Scientist: The target is an alcohol dehydrogenase-like N-terminal domain-containing protein from a Chloroflexota bacterium: MRAAVIERYGEPPVLRQRDEPNADGANLVEVTAAPLNPVDLSIATGKFYAGSPPTPYVPGGEGVGRPLQSGKPGPRVYFRAALPDGSLAERALISSGQTVPIPDSVPDACSERLPFRWPDCSAPAG

The starting binder is a nanobody: QVQLQESGGGLVQAGGSLRLSCAASGNIFYFPIMGWYRQAPGKEREFVAAIFSGGPANYADSVKGRFTISRDNAKNTVYLQMNSLKPEDTAVYYCASYYDEYWGQGTQVTVSS

Modelled complex:
Amino acid sequence: MRAAVIERYGEPPVLRQRDEPNADGANLVEVTAAPLNPVDLSIATGKFYAGSPPTPYVPGGEGVGRPLQSGKPGPRVYFRAALPDGSLAERALISSGQTVPIPDSVPDACSERLPFRWPDCSAPAG
Amino acid sequence: QVQLQESGGGLVQAGGSLRLSCAASGNIFYFPIMGWYRQAPGKEREFVAAIFSGGPANYADSVKGRFTISRDNAKNTVYLQMNSLKPEDTAVYYCASYYDEYWGQGTQVTVSS
């Protein structure tokens, strides 16, 4: 799969081919949108005060995607990623109970954020 | 509306052990990064430990080998096992979500000689 990878602290992520997470295939999501939040940039400096993960790693702590059941994509969900195997990839691993179904009226660009913000996004024409 | 609540602090003799717990409540999901910092009277806040939801953990040099951070994702809870405690470990210990910027009210740990 393609993923955005932090290969060296303080440098922009690079697109790389990587193995999919969890070869067992349970709770795999096909990612459709993922934000890069300010905290993700701080971690990528290697100087985040709570520590940064070893490089290389995939950034992104949240996103939107479609869970795969027998390779078949389901309805969209909001998810939290298992850092340092983050959401800025084509596929991510999700844990049961870490997802929220997304109403069809909410666009991907808004639904990638915490669910309490979704009503604000469905009002604009965007 | 997210609240982190610490427990397990107290008074212990040097060389002893304590286990801190931090339970998250409110309308929140798993935290990508949880951990602990501490503050002793008259001192700056000090990072203690953090754990990523995928498993990796980081420790301050001053506690490495003595403290172990762990988490239970199903209970939305993080733990700090503190062994071989020293008087220098005396502080208020705060639980934190380093990704979402939540923190608790703190629990006192006092290590006597």
């Amino acid at each position: 799969m393609r993923a955005a990878v932090i290969e060296r602290y303080g440098e922009p992520p690079v697109l790389r081919q990587r193995d999919e997470p969890n070869a067992d295939g349970a709770n795999l999501v096909e990612v459709t949108a993922a934000p890069l939040n300010p905290v993700d940039l701080s971690i990528a400096t290697g100087k985040f005060y709570a520590g940064s993960p070893p490089t290389p790693y995939v950034p992104g702590g949240e996103g939107v995607g479609r869970p795969l059941q027998s390779g078949k994509p389901g309805p969209r969900v909001y998810f939290r990623a298992a850092l340092p195997d983050g959401s800025l990839a084509e596929r991510a691993l999700i844990s049961s109970g870490q997802t929220v179904p997304i109403p069809d009226s909410v666009p991907d660009a808004c639904s990638e954020r915490l669910p309490f913000r979704w009503p604000d996004c469905s009002a604009p024409a965007g | 509306q997210v609240q982190l609540q610490e427990s397990g602090g107290g008074l212990v003799q040097a060389g002893g052990s304590l286990r801190l717990s931090c339970a998250a409540s409110g309308n929140i999901f798993y935290f990508p990064i949880m951990g602990w910092y501490r503050q002793a009277p008259g001192k700056e806040r000090e990072f203690v430990a953090a754990i990523f939801s995928g498993g990796p953990a980081n420790y301050a040099d001053s506690v490495k080998g003595r403290f172990t951070i762990s988490r239970d994702n199903a209970k939305n809870t993080v733990y700090l096992q503190m062994n071989s405690l020293k008087p220098e470990d005396t502080a208020v210990y705060y639980c934190a979500s380093y990704y979402d910027e939540y923190w608790g009210q703190g629990t006192q740990v006092t290590v006597s000689s």

Where does it sit?

Colleague: Mostly on target loops, around F48 to P54, G61 and A81 to P84, with helical V39, D40 and I43 and strand residue R80 nearby. Numbering is sequential along each chain, not an antibody scheme. Structures and outcomes alike are computed here; nothing is measured.

Scientist: Take the binder swap A50->L, in CDR2. That alanine rests against the target's own A50.

Colleague: Predicted binding is much weaker, with no reliable pose. The gap probably has room for a methyl group but not leucine.

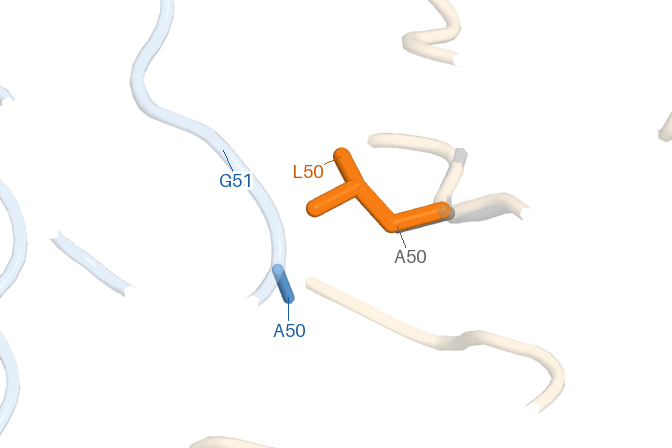
A50->L overlaid on the earlier pose near target A50 and G51, with the old side chain gray, the new orange and target residues blue. These views use one predicted model apiece and draw its polar contacts as dashes; some don't hold up in repeat predictions, and the text doesn't count them.

Scientist: What about P32->N? This CDR1 proline touches target G61, R80 and L83.

Colleague: It is predicted to destabilize the complex greatly, and the docking becomes uncertain. Polar, flexible asparagine likely replaces neither proline's nonpolar contact nor its restraint on the loop.

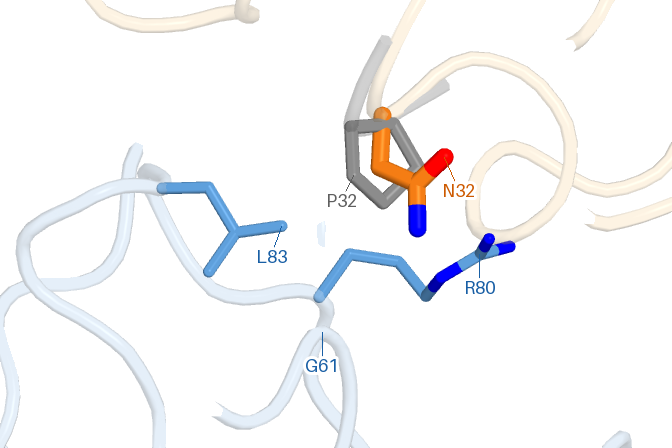
P32->N overlaid on the earlier pose, with target G61, R80 and L83.

Scientist: And F29->E? The CDR1 ring lies against target Y78, R80, V100 and P115.

Colleague: That mutant is a far poorer predicted binder, without a dependable placement. Despite the nearby arginine, a charge may suit this largely nonpolar patch badly.

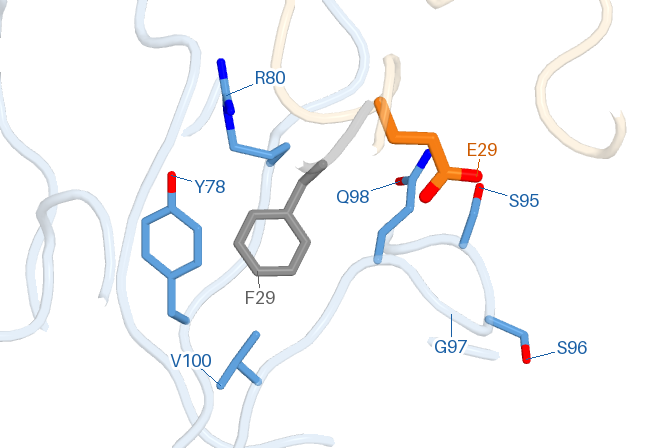
F29->E overlaid on the earlier pose, with target residues including Y78, R80 and V100.

Scientist: How does F52->Y/Y102->L fare? F52 in CDR2 contacts target S52, P53 and L83; Y102 in CDR3 has no lasting contact.

Colleague: The modelled interface improves, making this the best design so far, and both swaps carry forward. Y52 stays against target P53 and L83 and adds a hydrogen bond to the G51 backbone, while L102 remains off the target. The new hydroxyl is a plausible cause, but neither swap appears alone.

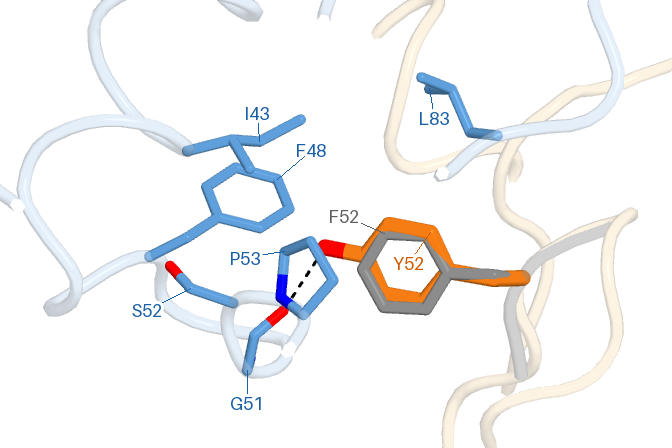
F52->Y with target G51, S52, P53 and L83.

Scientist: From there, G55->Q/D100->G? G55 grazes target L83, and D100 in CDR3 forms a salt bridge with target R80.

Colleague: The pair is expected to hurt badly, and no trustworthy pose emerges. Glycine cannot make that salt bridge, though glutamine might also disturb CDR2.

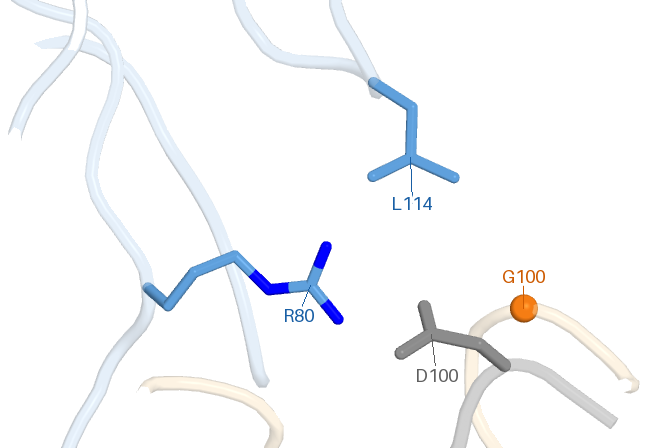
D100->G overlaid on the earlier pose, with target R80 and L114.

Scientist: Consider F29->T/S53->Y. F29 now only brushes target Q98, while S53 hydrogen-bonds to the backbone of target A81 and L83.

Colleague: The modelled interface deteriorates sharply, leaving the contacts unclear. Tyrosine may be too large to lie so near the target backbone, but the threonine could contribute too.

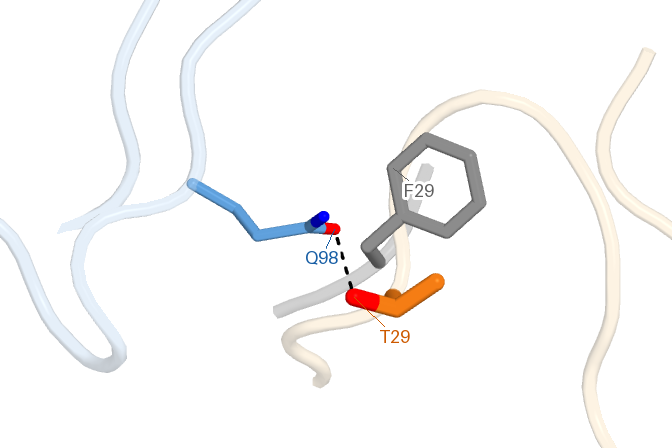
F29->T with target Q98.

Scientist: What of N58->Y/Y98->K? N58 hydrogen-bonds to target A50's backbone and touches G51; Y98 lies against target F48, Y49 and A50.

Colleague: Predicted binding is far weaker, with no convincing arrangement. Both swaps alter the hold on one target loop, and either the lost polar contact or a charge replacing aromatic packing could be responsible.

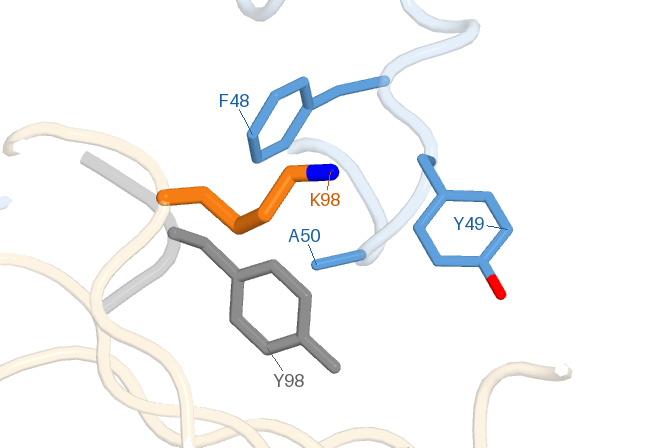
Y98->K overlaid on the earlier pose, with target F48, Y49 and A50.

Scientist: Then Y52->R/Y99->T? Y52 meets target G51, P53 and L83. Y99 hydrogen-bonds to target N37, D40 and the G61 backbone, and nestles against V39, D40, G61 and L83.

Colleague: Together they are predicted to destabilize the complex severely, and its geometry is unresolved. Threonine probably cannot reach Y99's partners, and arginine brings charge to a nonpolar surface; their effects can't be separated.

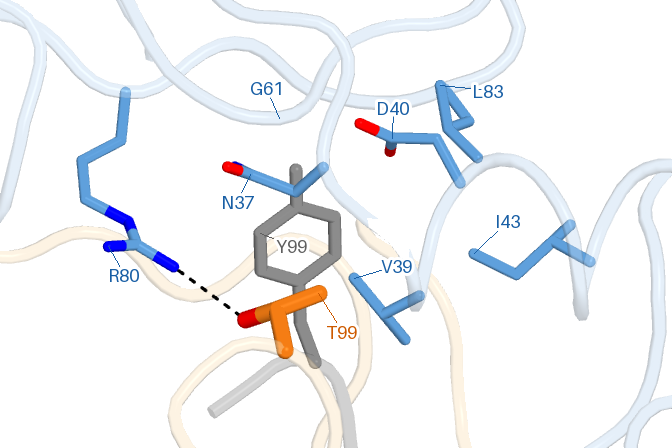
Y99->T with target residues including N37, V39, D40 and G61.

Scientist: What does G54->N do? The glycine shares a backbone-to-backbone hydrogen bond with target L83.

Colleague: It is expected to hurt considerably, and the nanobody has no clear placement. Asparagine could in principle keep that bond, so the cause is uncertain.

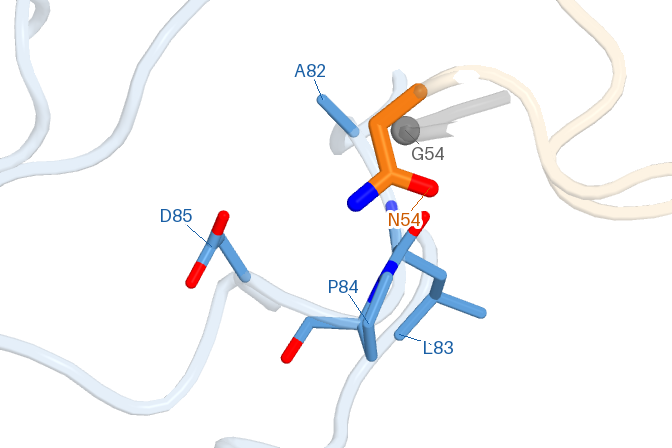
G54->N overlaid on the earlier pose, with target A82 to D85.

Scientist: And N27->M/A50->I? N27 makes no consistent contact, and binder A50 still touches target A50.

Colleague: This is a much poorer predicted binder, lacking a credible pose. Isoleucine may crowd the spot, as leucine seemed to, although methionine's part is unknown.

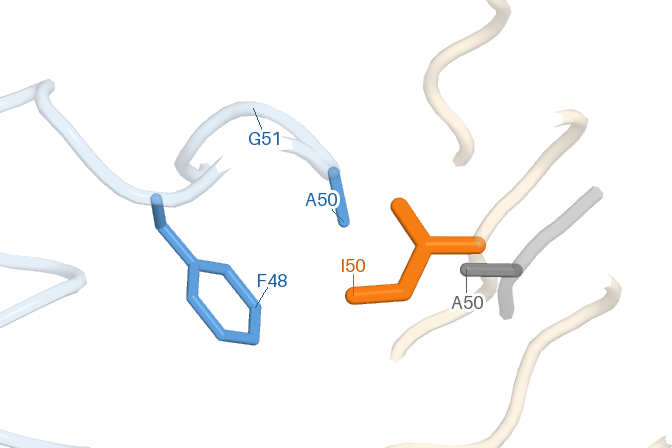
A50->I with target F48, A50 and G51.

Scientist: How about Y30->F, in CDR1? The tyrosine touches target R80 and S95, hydrogen-bonds to S95, and bonds to R80 through its own backbone.

Colleague: Predicted binding is stronger, so F30 joins the best design so far. The backbone bond survives, the S95 bond goes, and the ring lies against target R80, A81, A82 and Q98. Shedding the hydroxyl may let it settle onto the alanines, outweighing the lost bond.

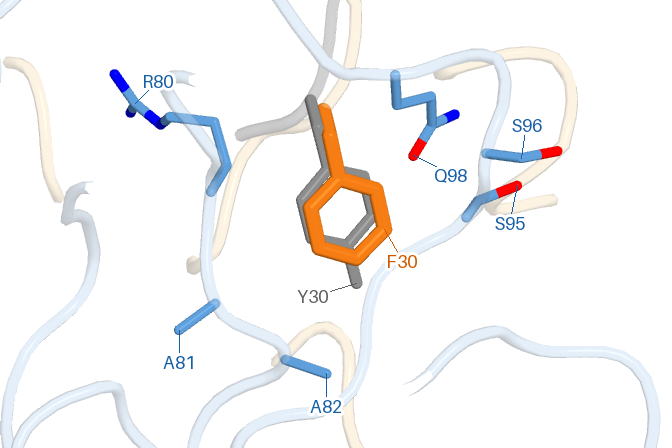
Y30->F with target residues including R80, A81, A82, S95 and Q98.

Scientist: With F30 in place, what about G54->N? The glycine still pairs with target L83's backbone.

Colleague: The modelled interface deteriorates markedly. N54 bonds to that backbone, and binder F29 and F30 gain contacts, but P32 leaves target L83, Y52 leaves target P53, and S53 loses its bond to L83. The swap seems to shift its neighbours.

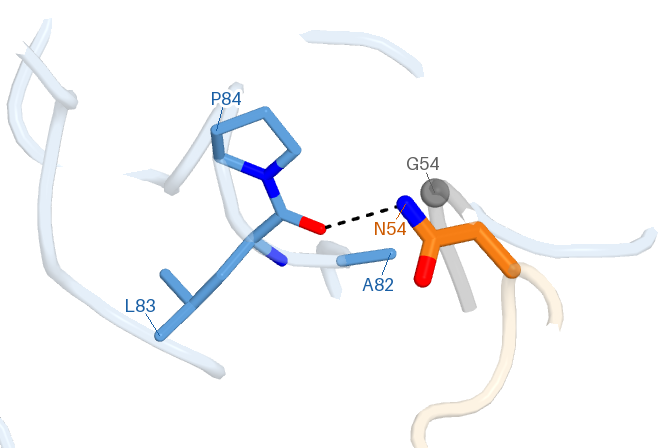
G54->N with target A82, L83 and P84.

Scientist: And S53->T/Y99->L? S53 bonds to target L83's backbone; Y99 has its network around target N37, D40 and G61.

Colleague: They are expected to hurt greatly, and no firm pose results. Leucine cannot supply tyrosine's side-chain hydrogen bonds, and threonine's extra methyl may crowd the target backbone. Either could matter.

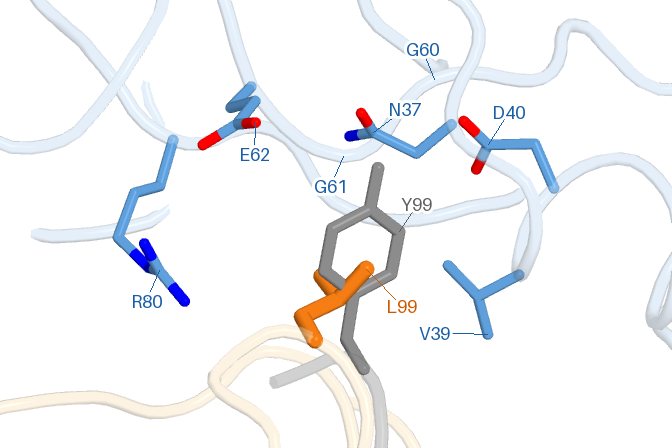
Y99->L with target residues including N37, V39, D40 and G61.

Scientist: Suppose G54->N/E101->D. G54 has its backbone bond to target L83, and E101 has no regular partner.

Colleague: Predicted binding is about unchanged, so the best design so far stays. N54 keeps the backbone pairing, touches target A82 and hydrogen-bonds to D85. Binder S53 gains contact with target A82, while I33 loses target I43. D101 seems to offset the asparagine's cost, but merely skimming target Y49 doesn't explain how.

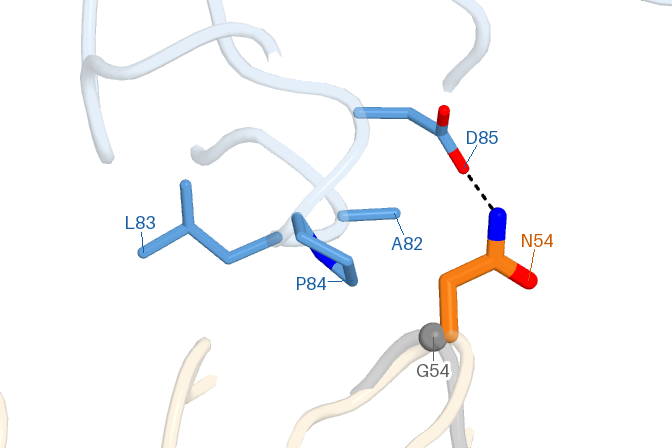
G54->N with target A82, L83, P84 and D85.

Scientist: What about Y99->H alone, at the tyrosine that bonds to target N37, D40 and G61?

Colleague: It is predicted to destabilize the complex substantially, leaving the binding mode in doubt. Histidine is aromatic and polar but shorter, suggesting this pocket needs tyrosine's reach.

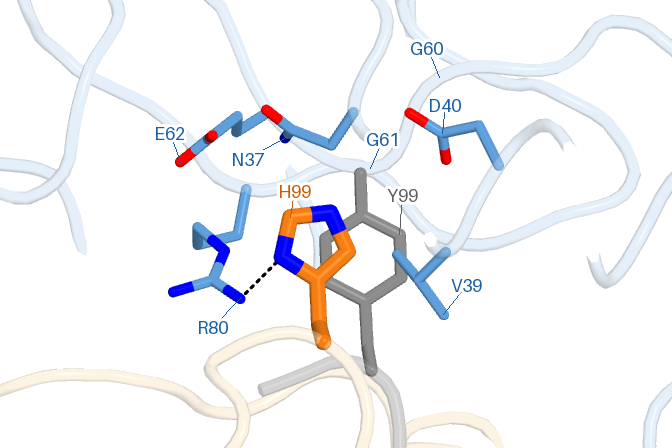
Y99->H with target residues including N37, V39, D40 and G61.

Scientist: And S53->M, at the serine bonded to target L83's backbone?

Colleague: The mutant is a far poorer predicted binder, with no settled pose. Methionine is longer and lacks a hydroxyl. Since the tyrosine and threonine mutants also suffer, small size may matter as much as polarity.

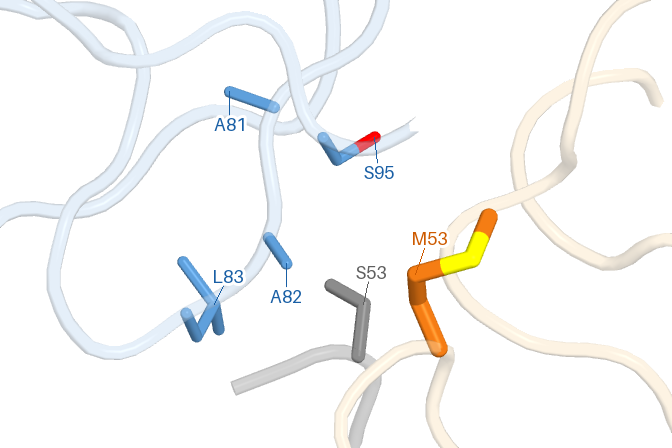
S53->M with target A81, A82, L83 and S95.

Scientist: How does N58->S fare? The asparagine bonds to target A50's backbone and touches G51.

Colleague: Predicted binding is much weaker, and the contacts can't be trusted. Serine may be too short to make that bond, whereas the earlier tyrosine may be too long.

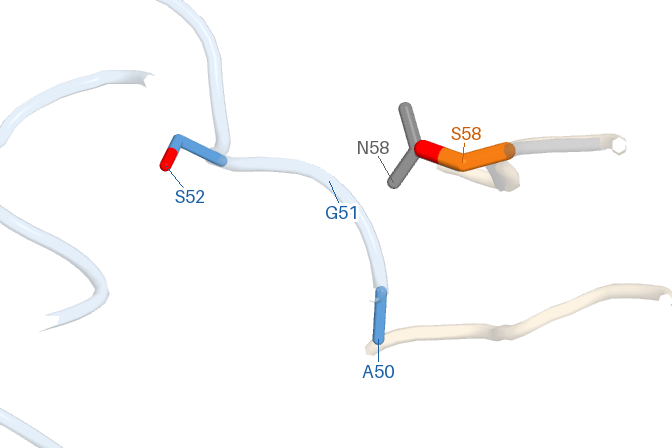
N58->S overlaid on the earlier pose, with target A50, G51 and S52.

Scientist: What happens with F29->W/G54->N? F29 just grazes target Q98, and G54 pairs with target L83's backbone.

Colleague: The modelled interface deteriorates steeply. W29 still only grazes Q98, and N54 hardly meets L83. Binder P32 gains target R80, but P56 loses target P84. Asparagine alone is already costly, so tryptophan may simply fail to compensate.

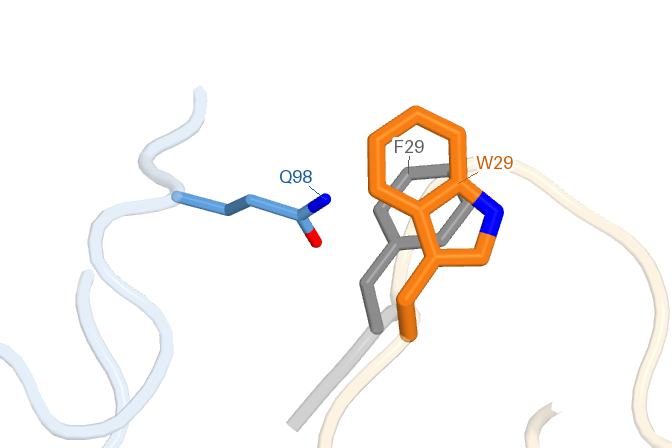
F29->W with target Q98.

Scientist: And Y52->H? The tyrosine bonds to target G51's backbone and rests on P53 and L83.

Colleague: That is expected to hurt heavily, with no reliable docking. Phenylalanine is tolerated here without a hydroxyl, so histidine's smaller, more polar ring probably covers the proline and leucine poorly.

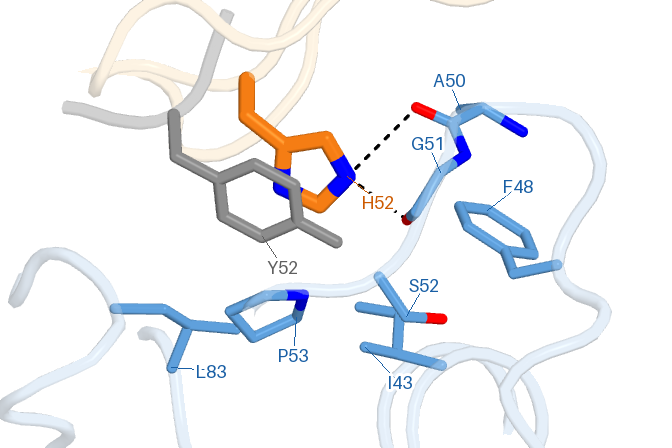
Y52->H with target residues including G51, P53 and L83.

Scientist: Which design is best overall?

Colleague: The one carrying Y30->F/F52->Y/Y102->L: QVQLQESGGGLVQAGGSLRLSCAASGNIFFFPIMGWYRQAPGKEREFVAAIYSGGPANYADSVKGRFTISRDNAKNTVYLQMNSLKPEDTAVYYCASYYDELWGQGTQVTVSS

It is a far better predicted binder than the start, though confidence in its interface is only moderate.

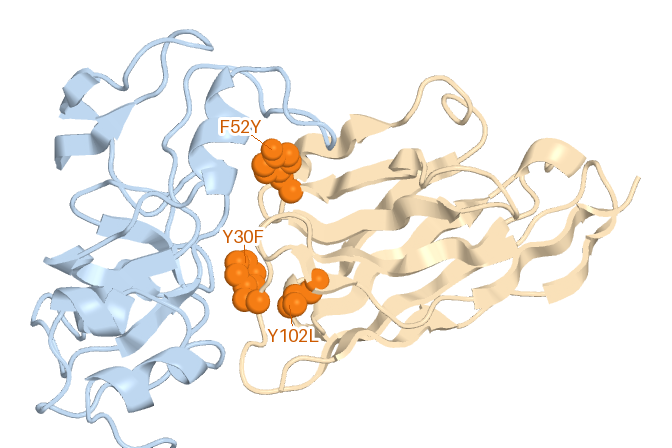
The final complex, with the target pale blue, the binder pale orange and side chains that differ from the start as orange spheres.

Scientist: So what does this target want from a binder?

Colleague: The predictions favor aromatic rings matched to their surroundings: tyrosine at binder position 99 reaching target N37, D40 and G61, tyrosine at 52 over target P53 and L83, and phenylalanine at 30 against target R80 to A82.

They favor compact residues at close approaches: binder A50 facing target A50, and P32, S53 and G54 around target L83. Binder N58 suits the backbone of target A50. Binder Y98 against target F48 and Y49, and D100 opposite target R80, also look worth keeping, though they change only in paired swaps.

Avoid bulk at binder positions 50 and 53, shorter side chains at 52, 58 and 99, glutamate at 29, and asparagine at 32 or, on its own, at 54.